Q: The target is Exosporium protein D from Bacillaceae: MSTKDKSKNCNCEKMVVLREAFGEIFRPCDGNTYTLIEATATPMENVVAEIGNFGDCSVTFHFLQENGGTINKTVPANTGVRVVQIPGRILLVSVTCNCPCGTGSQCDAGAFVTFSQCVCCCPDDHDD

The starting minibinder is: NDVFGFRFPREDPDGDLIAITFQLVVELEKLGRKEEALEIANEVLKRFPKRKMAQYVAKKFIDRIQ

Backbone model:
């Protein structure tokens, strides 16, 4: 049963789950970066994101990849929604509400993400 | 709260609530409890009229569920 290639003989039962997640921010245009969606178990794969900006400042969405890279998507003020496909294995989606920090400028932005996750139902190694 | 394996920003508590609420809509829809999912999506429309991103997503769920 066990071989040198553990990916073929993973003691996990492999399951691919299709999921949806949403995060948004409603804050002044203050130049700050806010976490929208964070994967706490396994990375998000095959990400299709509806990224939206209904606010007064441009926003930049950051897709943090497992390999340490970041894919950035800037959406101008008052654009509405764009659909983007994000390659790789994604750990975190965050957004920066860009300045200029004008009085009364509102950041109203978010991401609705569809993705797959590989969920392994591995034996509980620490219970052995 | 860490719901469904995701974290939400604490600096926008209403945003956290909305995100969790939409996750509940998704789960109810999966369970075939469409009337409950629809009611909850409509509640977001009612409670958060100024949050246009939330309005967009709520309408998306309402259209999909009906």
């Amino acid at each position: 049963m066990s071989t040198k290639d553990k990916s073929k003989n993973c003691n996990c039962e492999k399951m691919v789950v299709l999921r949806e997640a949403f995060g948004e921010i409603f804050r002044p245009c203050d130049g700050n970066t806010y976490t929208l969606i964070e994967a706490t178990a396994t990375p998000m794969e095959n990400v299709v994101a509806e990224i939206g900006n209904f606010g007064d400042c441009s926003v930049t969405f950051h897709f943090l990849q497992e390999n340490g890279g970041t894919i950035n998507k800037t959406v101008p003020a008052n654009t509405g929604v764009r659909v983007v496909q994000i390659p790789g294995r994604i750990l975190l989606v965050s957004v920066t509400c860009n300045c200029p920090c004008g009085t009364g400028s509102q950041c109203d932005a978010g991401a609705f993400v569809t993705f797959s996750q590989c969920v392994c139902c591995c034996p509980d190694d620490h219970d052995d | 709260n860490d719901v469904f394996g995701f974290r939400f920003p604490r600096e926008d508590p209403d945003g956290d609530l909305i995100a969790i609420t939409f996750q509940l809509v998704v789960e109810l829809e999966k369970l075939g409890r469409k009337e409950e999912a629809l009611e909850i999506a409509n509640e977001v429309l009612k409670r958060f009229p100024k949050r246009k991103m939330a309005q967009y997503v709520a309408k998306k769920f309402i259209d999909r569920i009906q």

A: Every structure and outcome here is a computed prediction, with no binding measurements behind it.

Q: What happens when binder Phe61, in helix 3, is mutated to Tyr?

A: The variant ranks about the same. The ring still rests against target Phe112, and the added hydroxyl hydrogen-bonds to target Glu20. However, binder Gln23 loses its bond to that glutamate's backbone, which may offset the gain.

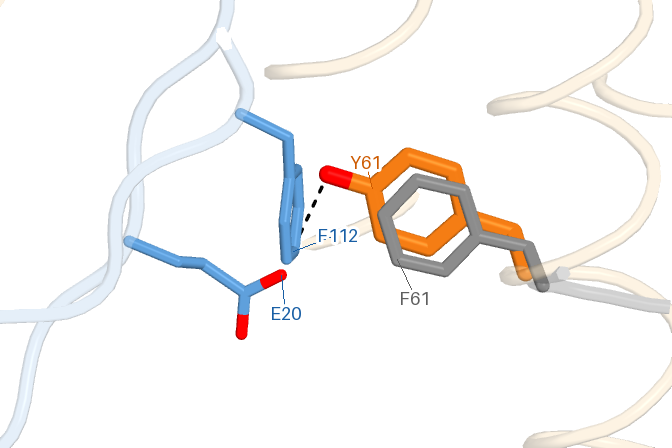
Phe61 to Tyr beside target Glu20 and Phe112, with the old side chain gray, the new one orange and target residues blue. Throughout, dashed lines are the polar contacts of just the one model drawn; the description keeps to bonds found in a majority of the models.

Q: And Lys60 to Val, next door?

A: Predicted affinity is essentially unchanged. Lysine forms a salt bridge with target Glu50 and lies against target Phe112, while the short valine holds neither contact. Those interactions appear dispensable.

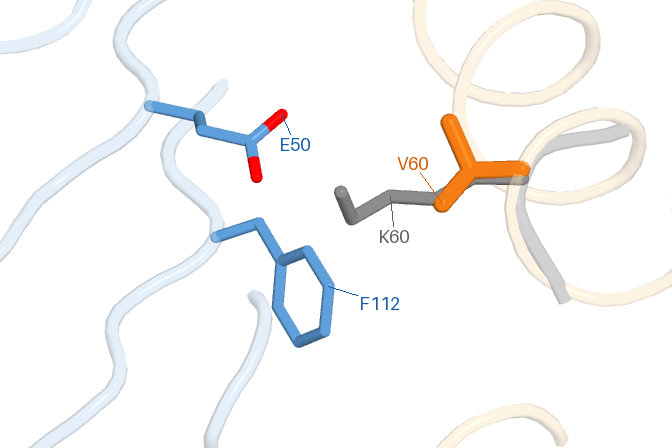
Lys60 to Val with target Glu50 and Phe112.

Q: How about Arg7 to Trp, in the binder's N-terminal loop?

A: The ranking hardly moves. Arginine lies against target Glu38, a natural partner for its positive charge, whereas tryptophan finds no lasting contact.

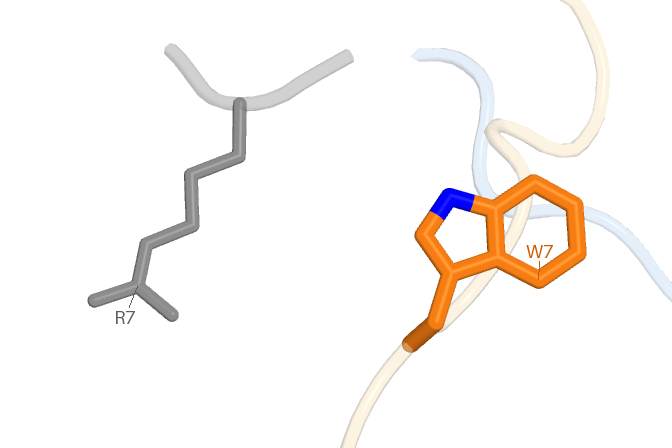
Arg7 to Trp, with the old binder overlaid on the new pose.

Q: What about Phe4 to Met in that loop?

A: Predicted binding stays similar. Phenylalanine only grazes target Arg19 and methionine settles against nothing, so there is probably little to lose.

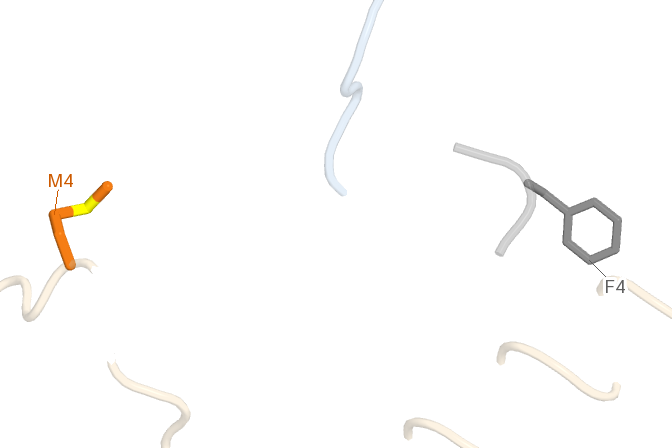
Phe4 to Met, with the old binder superimposed on the new pose.

Q: And Asp2 to Tyr, near the tip of the chain?

A: It ranks level with the template. Aspartate's faint contact with target Thr40 disappears and the pose shifts, but the ring finds no stable partner.

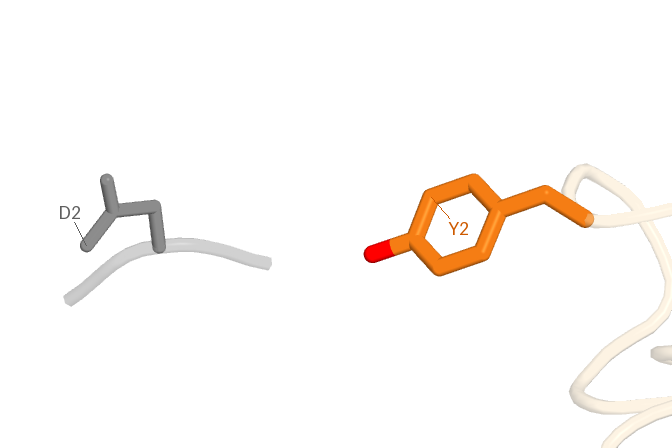
Asp2 to Tyr, with the old binder laid over the new pose.

Q: What does Glu11 to Asp do, further along the loop?

A: It leaves predicted affinity about where it is. The shorter acid trades contact with target Tyr34 for contact with target Arg27, apparently an even exchange.

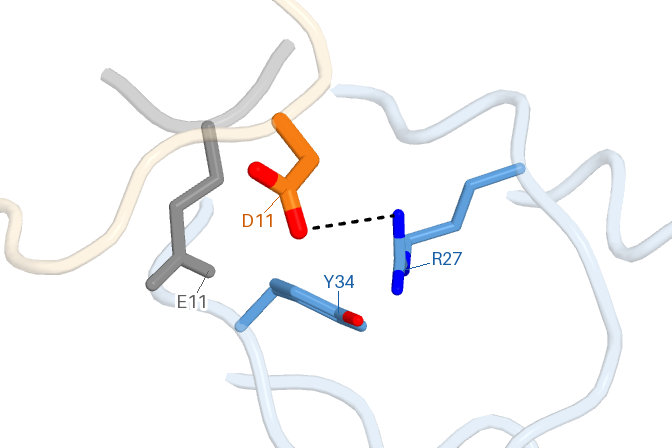
Glu11 to Asp with target Arg27 and Tyr34.

Q: How does Arg7 to Tyr fare?

A: This variant ranks about the same. Like tryptophan, tyrosine gives up target Glu38 without gaining a replacement, suggesting that an aromatic ring has little to offer here.

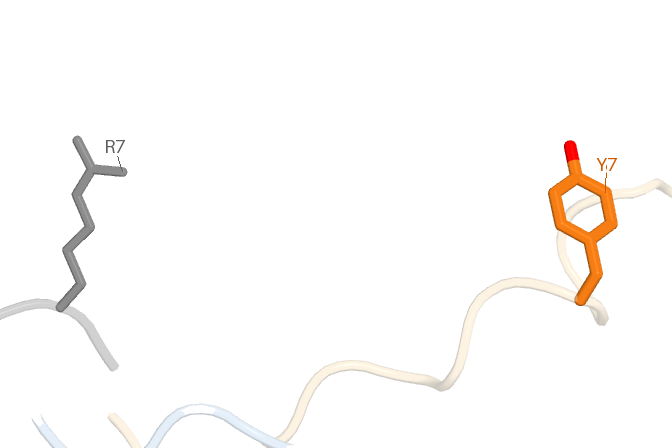
Arg7 to Tyr, with the old binder overlaid on the new pose.

Q: And Phe6 to Ile, just before it?

A: Predicted binding is comparable to the template's. Phenylalanine meets target Phe115, while the branched isoleucine lies against target Glu38 in a shifted pose. The contacts don't explain why giving up a hydrophobic pairing costs so little.

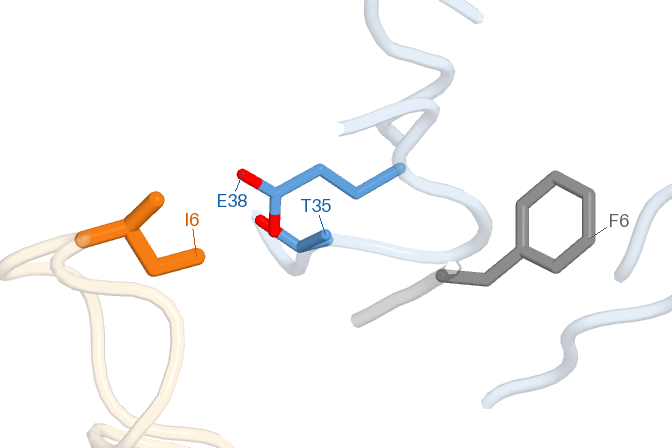
Phe6 to Ile near target Thr35 and Glu38, with the old binder overlaid on the new pose.

Q: What about Pro9 to Ala in the loop?

A: The ranking holds steady. Proline's contact with target Thr35 goes, and alanine adds none. Binder Gln23 also lets go of the target Glu20 backbone, as in several other neutral variants, so that bond seems to matter little.

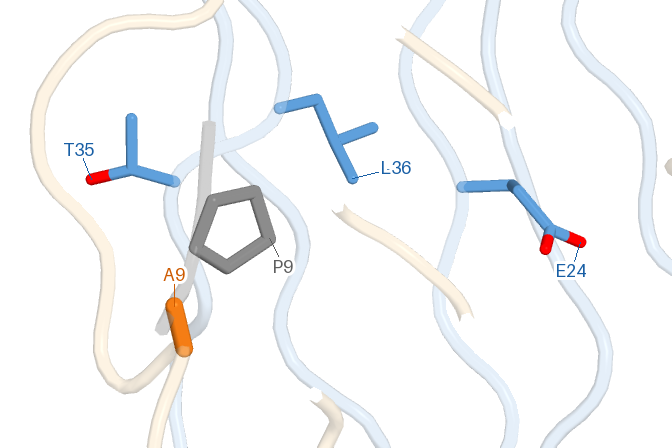
Pro9 to Ala with target Glu24, Thr35 and Leu36.

Q: What comes of Arg51 to Tyr, in the loop before helix 3?

A: Predicted affinity is higher, and this variant becomes the template. Arginine forms a salt bridge with target Glu24 and touches target Phe26. Tyrosine gives up the charge pair but lies against both residues.

The binder's neighboring residues adjust too. Lys50 reaches target Phe26 and the Lys52 backbone bonds to target Glu24, while Met53 loses target Gly52, Ala109 and its backbone bond to Asp108. Farther away, binder Phe6 gains target Ala39. A plausible reading is that the flat ring seats this loop more snugly on the target strand.

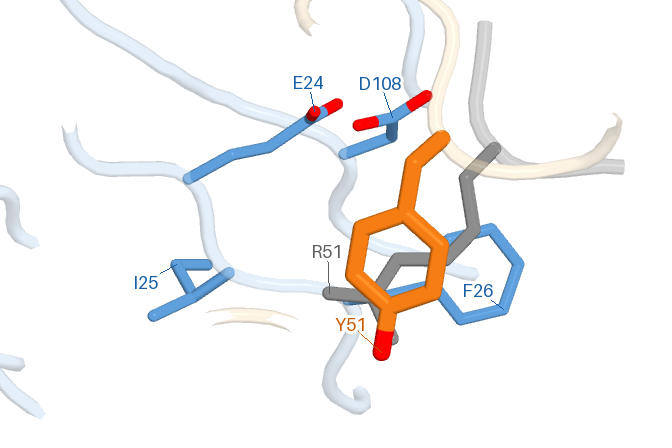
Arg51 to Tyr with target Glu24, Ile25, Phe26 and Asp108.

Q: With Tyr51 in place, what does Lys50 to Arg do?

A: It makes no real difference to predicted binding. Both long, positive side chains lie against target Phe26 and seem interchangeable.

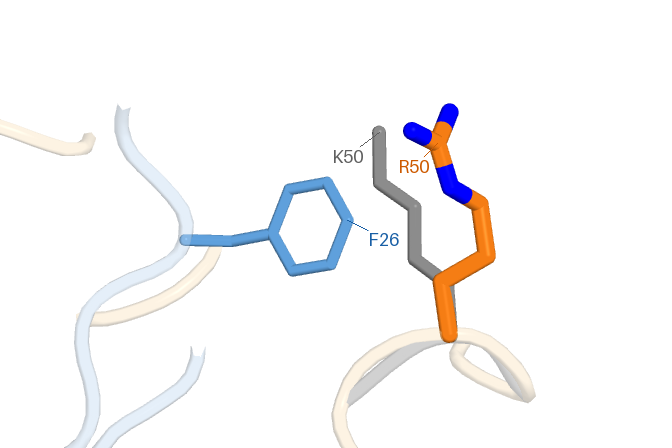
Lys50 to Arg beside target Phe26.

Q: And Ala19 to Glu, in helix 1?

A: The variant ranks worse. Both side chains touch target Phe22, but glutamate brings bulk and charge to a hydrophobic contact, which is the likely cost. The binder's N-terminal loop also loses contacts with target Arg19 and Thr40.

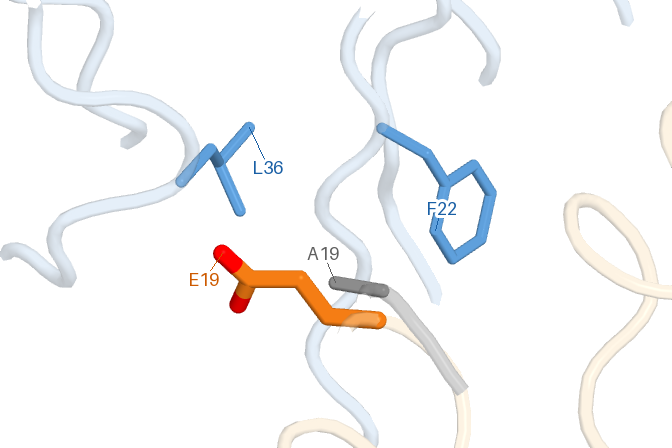
Ala19 to Glu with target Phe22 and Leu36.

Q: What about Asp2 to Asn?

A: Predicted affinity barely changes. In this template aspartate rests on target Thr40, and the neutral amide does not stay there. Backbone bonds from binder Gly5 to target Thr40 and binder Arg7 to target Glu38 also go, with no evident penalty.

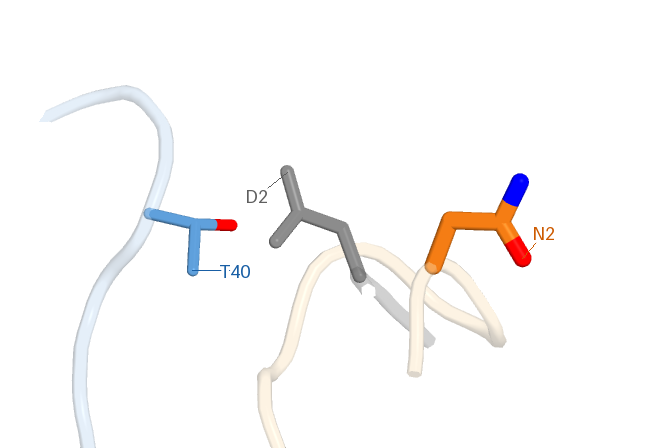
Asp2 to Asn beside target Thr40.

Q: How does Phe61 to Trp turn out?

A: Predicted binding is weaker. Either ring touches target Phe112, so the contacts alone don't explain the drop. Since tyrosine is tolerated in the starting design, tryptophan's fused rings may simply be too wide.

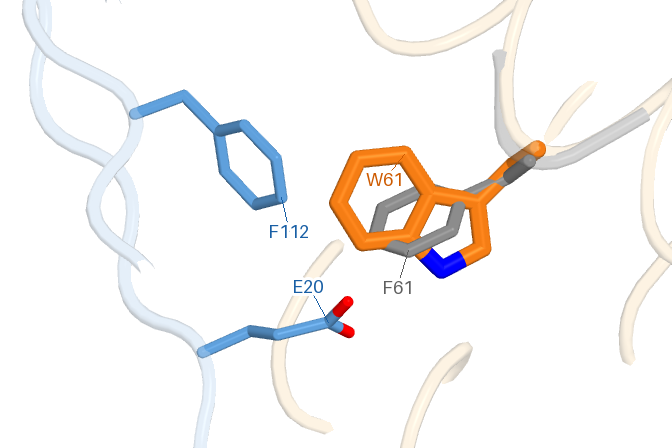
Phe61 to Trp with target Glu20 and Phe112.

Q: And Phe6 to Tyr?

A: It ranks about even with the template. Phenylalanine now nestles among target Arg19, Ala21, Ile37, Ala39 and Phe115. Tyrosine keeps none of these, perhaps because its hydroxyl suits that largely nonpolar pocket poorly. Binder Glu11 gains a backbone bond to target Arg27, but the steady ranking is not clearly explained.

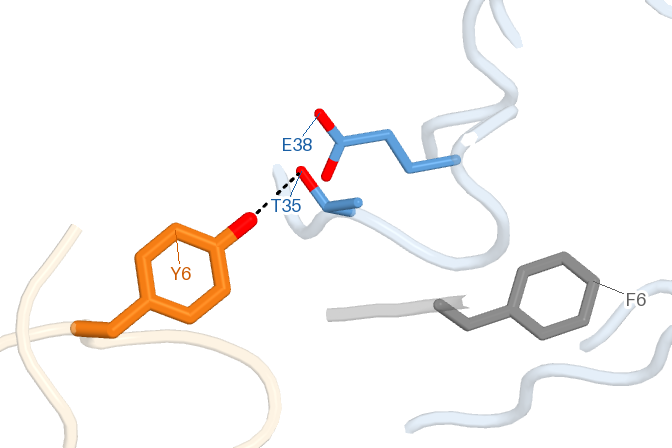
Phe6 to Tyr near target Thr35 and Glu38, with the old binder overlaid on the new pose.

Q: What does Pro9 to Asp do?

A: Predicted affinity remains similar. Contact with target Thr35 gives way to a glancing one with target Arg27. Binder Val3 picks up target Ala39, while the loop loses links to target Arg19 and Thr40, as it does with Tyr6. Those links appear expendable.

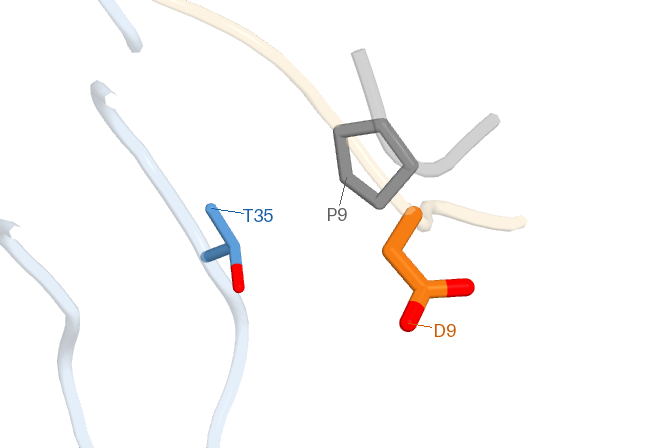
Pro9 to Asp beside target Thr35.

Q: And Tyr51 to Ile?

A: This variant ranks far worse. Isoleucine keeps target Phe26 but loses Glu24, which both tyrosine and arginine reach. Binder Met53 returns to its earlier contacts with target Gly52, Asp108 and Ala109, and binder Phe6 loses target Arg19 and Ala39. Hydrophobicity alone seems insufficient here, and a short, branched side chain probably cannot span the site.

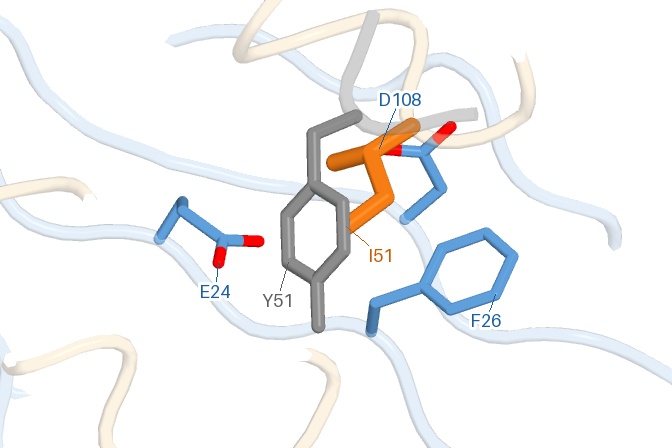
Tyr51 to Ile with target Glu24, Phe26 and Asp108.

Q: What happens with Phe6 to Leu?

A: Predicted binding is stronger, and the mutation is kept. Leucine retains target Arg19 and Phe115 while giving up Ala21, Ile37 and Ala39. Binder Phe8 now meets target Ile37, and binder Pro9 settles against target Ile25 and Leu36, although binder Arg7 packs less against target Glu38.

Leucine may hold the pocket while leaving its neighbors room to settle. Isoleucine, tried on the earlier template, and tyrosine both leave target Phe115 and bring no gain.

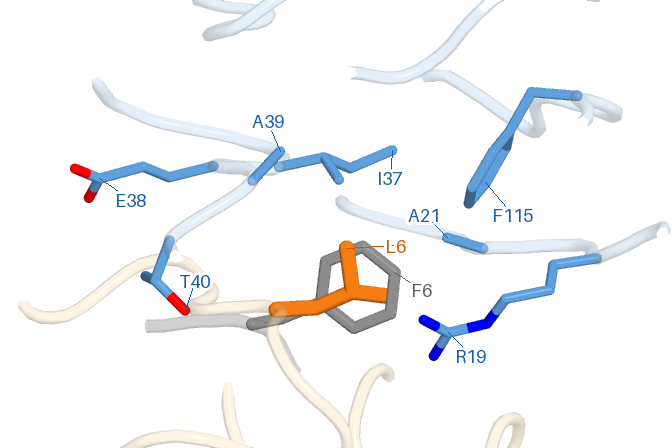
Phe6 to Leu with target Arg19, Ala21, Ile37, Glu38, Ala39, Thr40 and Phe115.

Q: Which design is best overall?

A: The one combining Arg51 to Tyr with Phe6 to Leu. It ranks better than the start, and its interface is predicted with confidence: NDVFGLRFPREDPDGDLIAITFQLVVELEKLGRKEEALEIANEVLKRFPKYKMAQYVAKKFIDRIQ

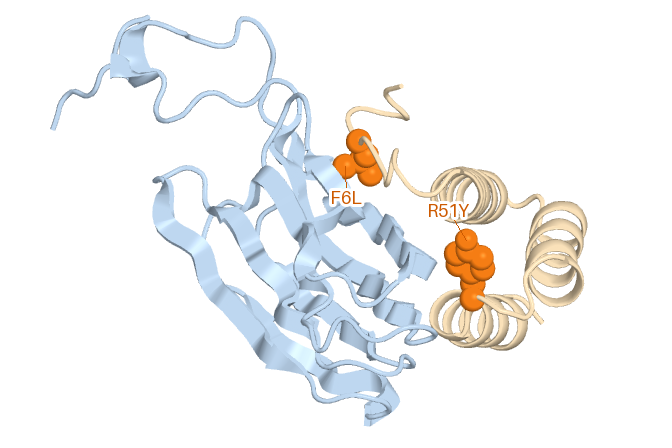
The final complex, with the target pale blue, the binder pale orange and the mutated side chains as orange spheres.

Q: What does this target want from a binder?

A: The predictions favor tyrosine at binder position 51, spanning target Glu24 and Phe26, and leucine at position 6, against target Arg19 and Phe115. They prefer small, nonpolar alanine to glutamate at 19, and phenylalanine or tyrosine at 61, beside target Phe112.

In the final model, binder Ile18, Ala19, Phe22, Met53, Ala54 and Val57 form a hydrophobic cluster around the target's own Phe22, though only position 19 is tested. Binder backbone bonds to target Glu24, Glu38 and Thr40, and salt bridges with target Glu20, Glu38 and Glu50, accompany that packing.

Binder positions 2, 4, 7, 9, 11, 50 and 60 tolerate the mutations tried. The predictions argue against glutamate at 19, tryptophan at 61 and, most strongly, isoleucine at 51.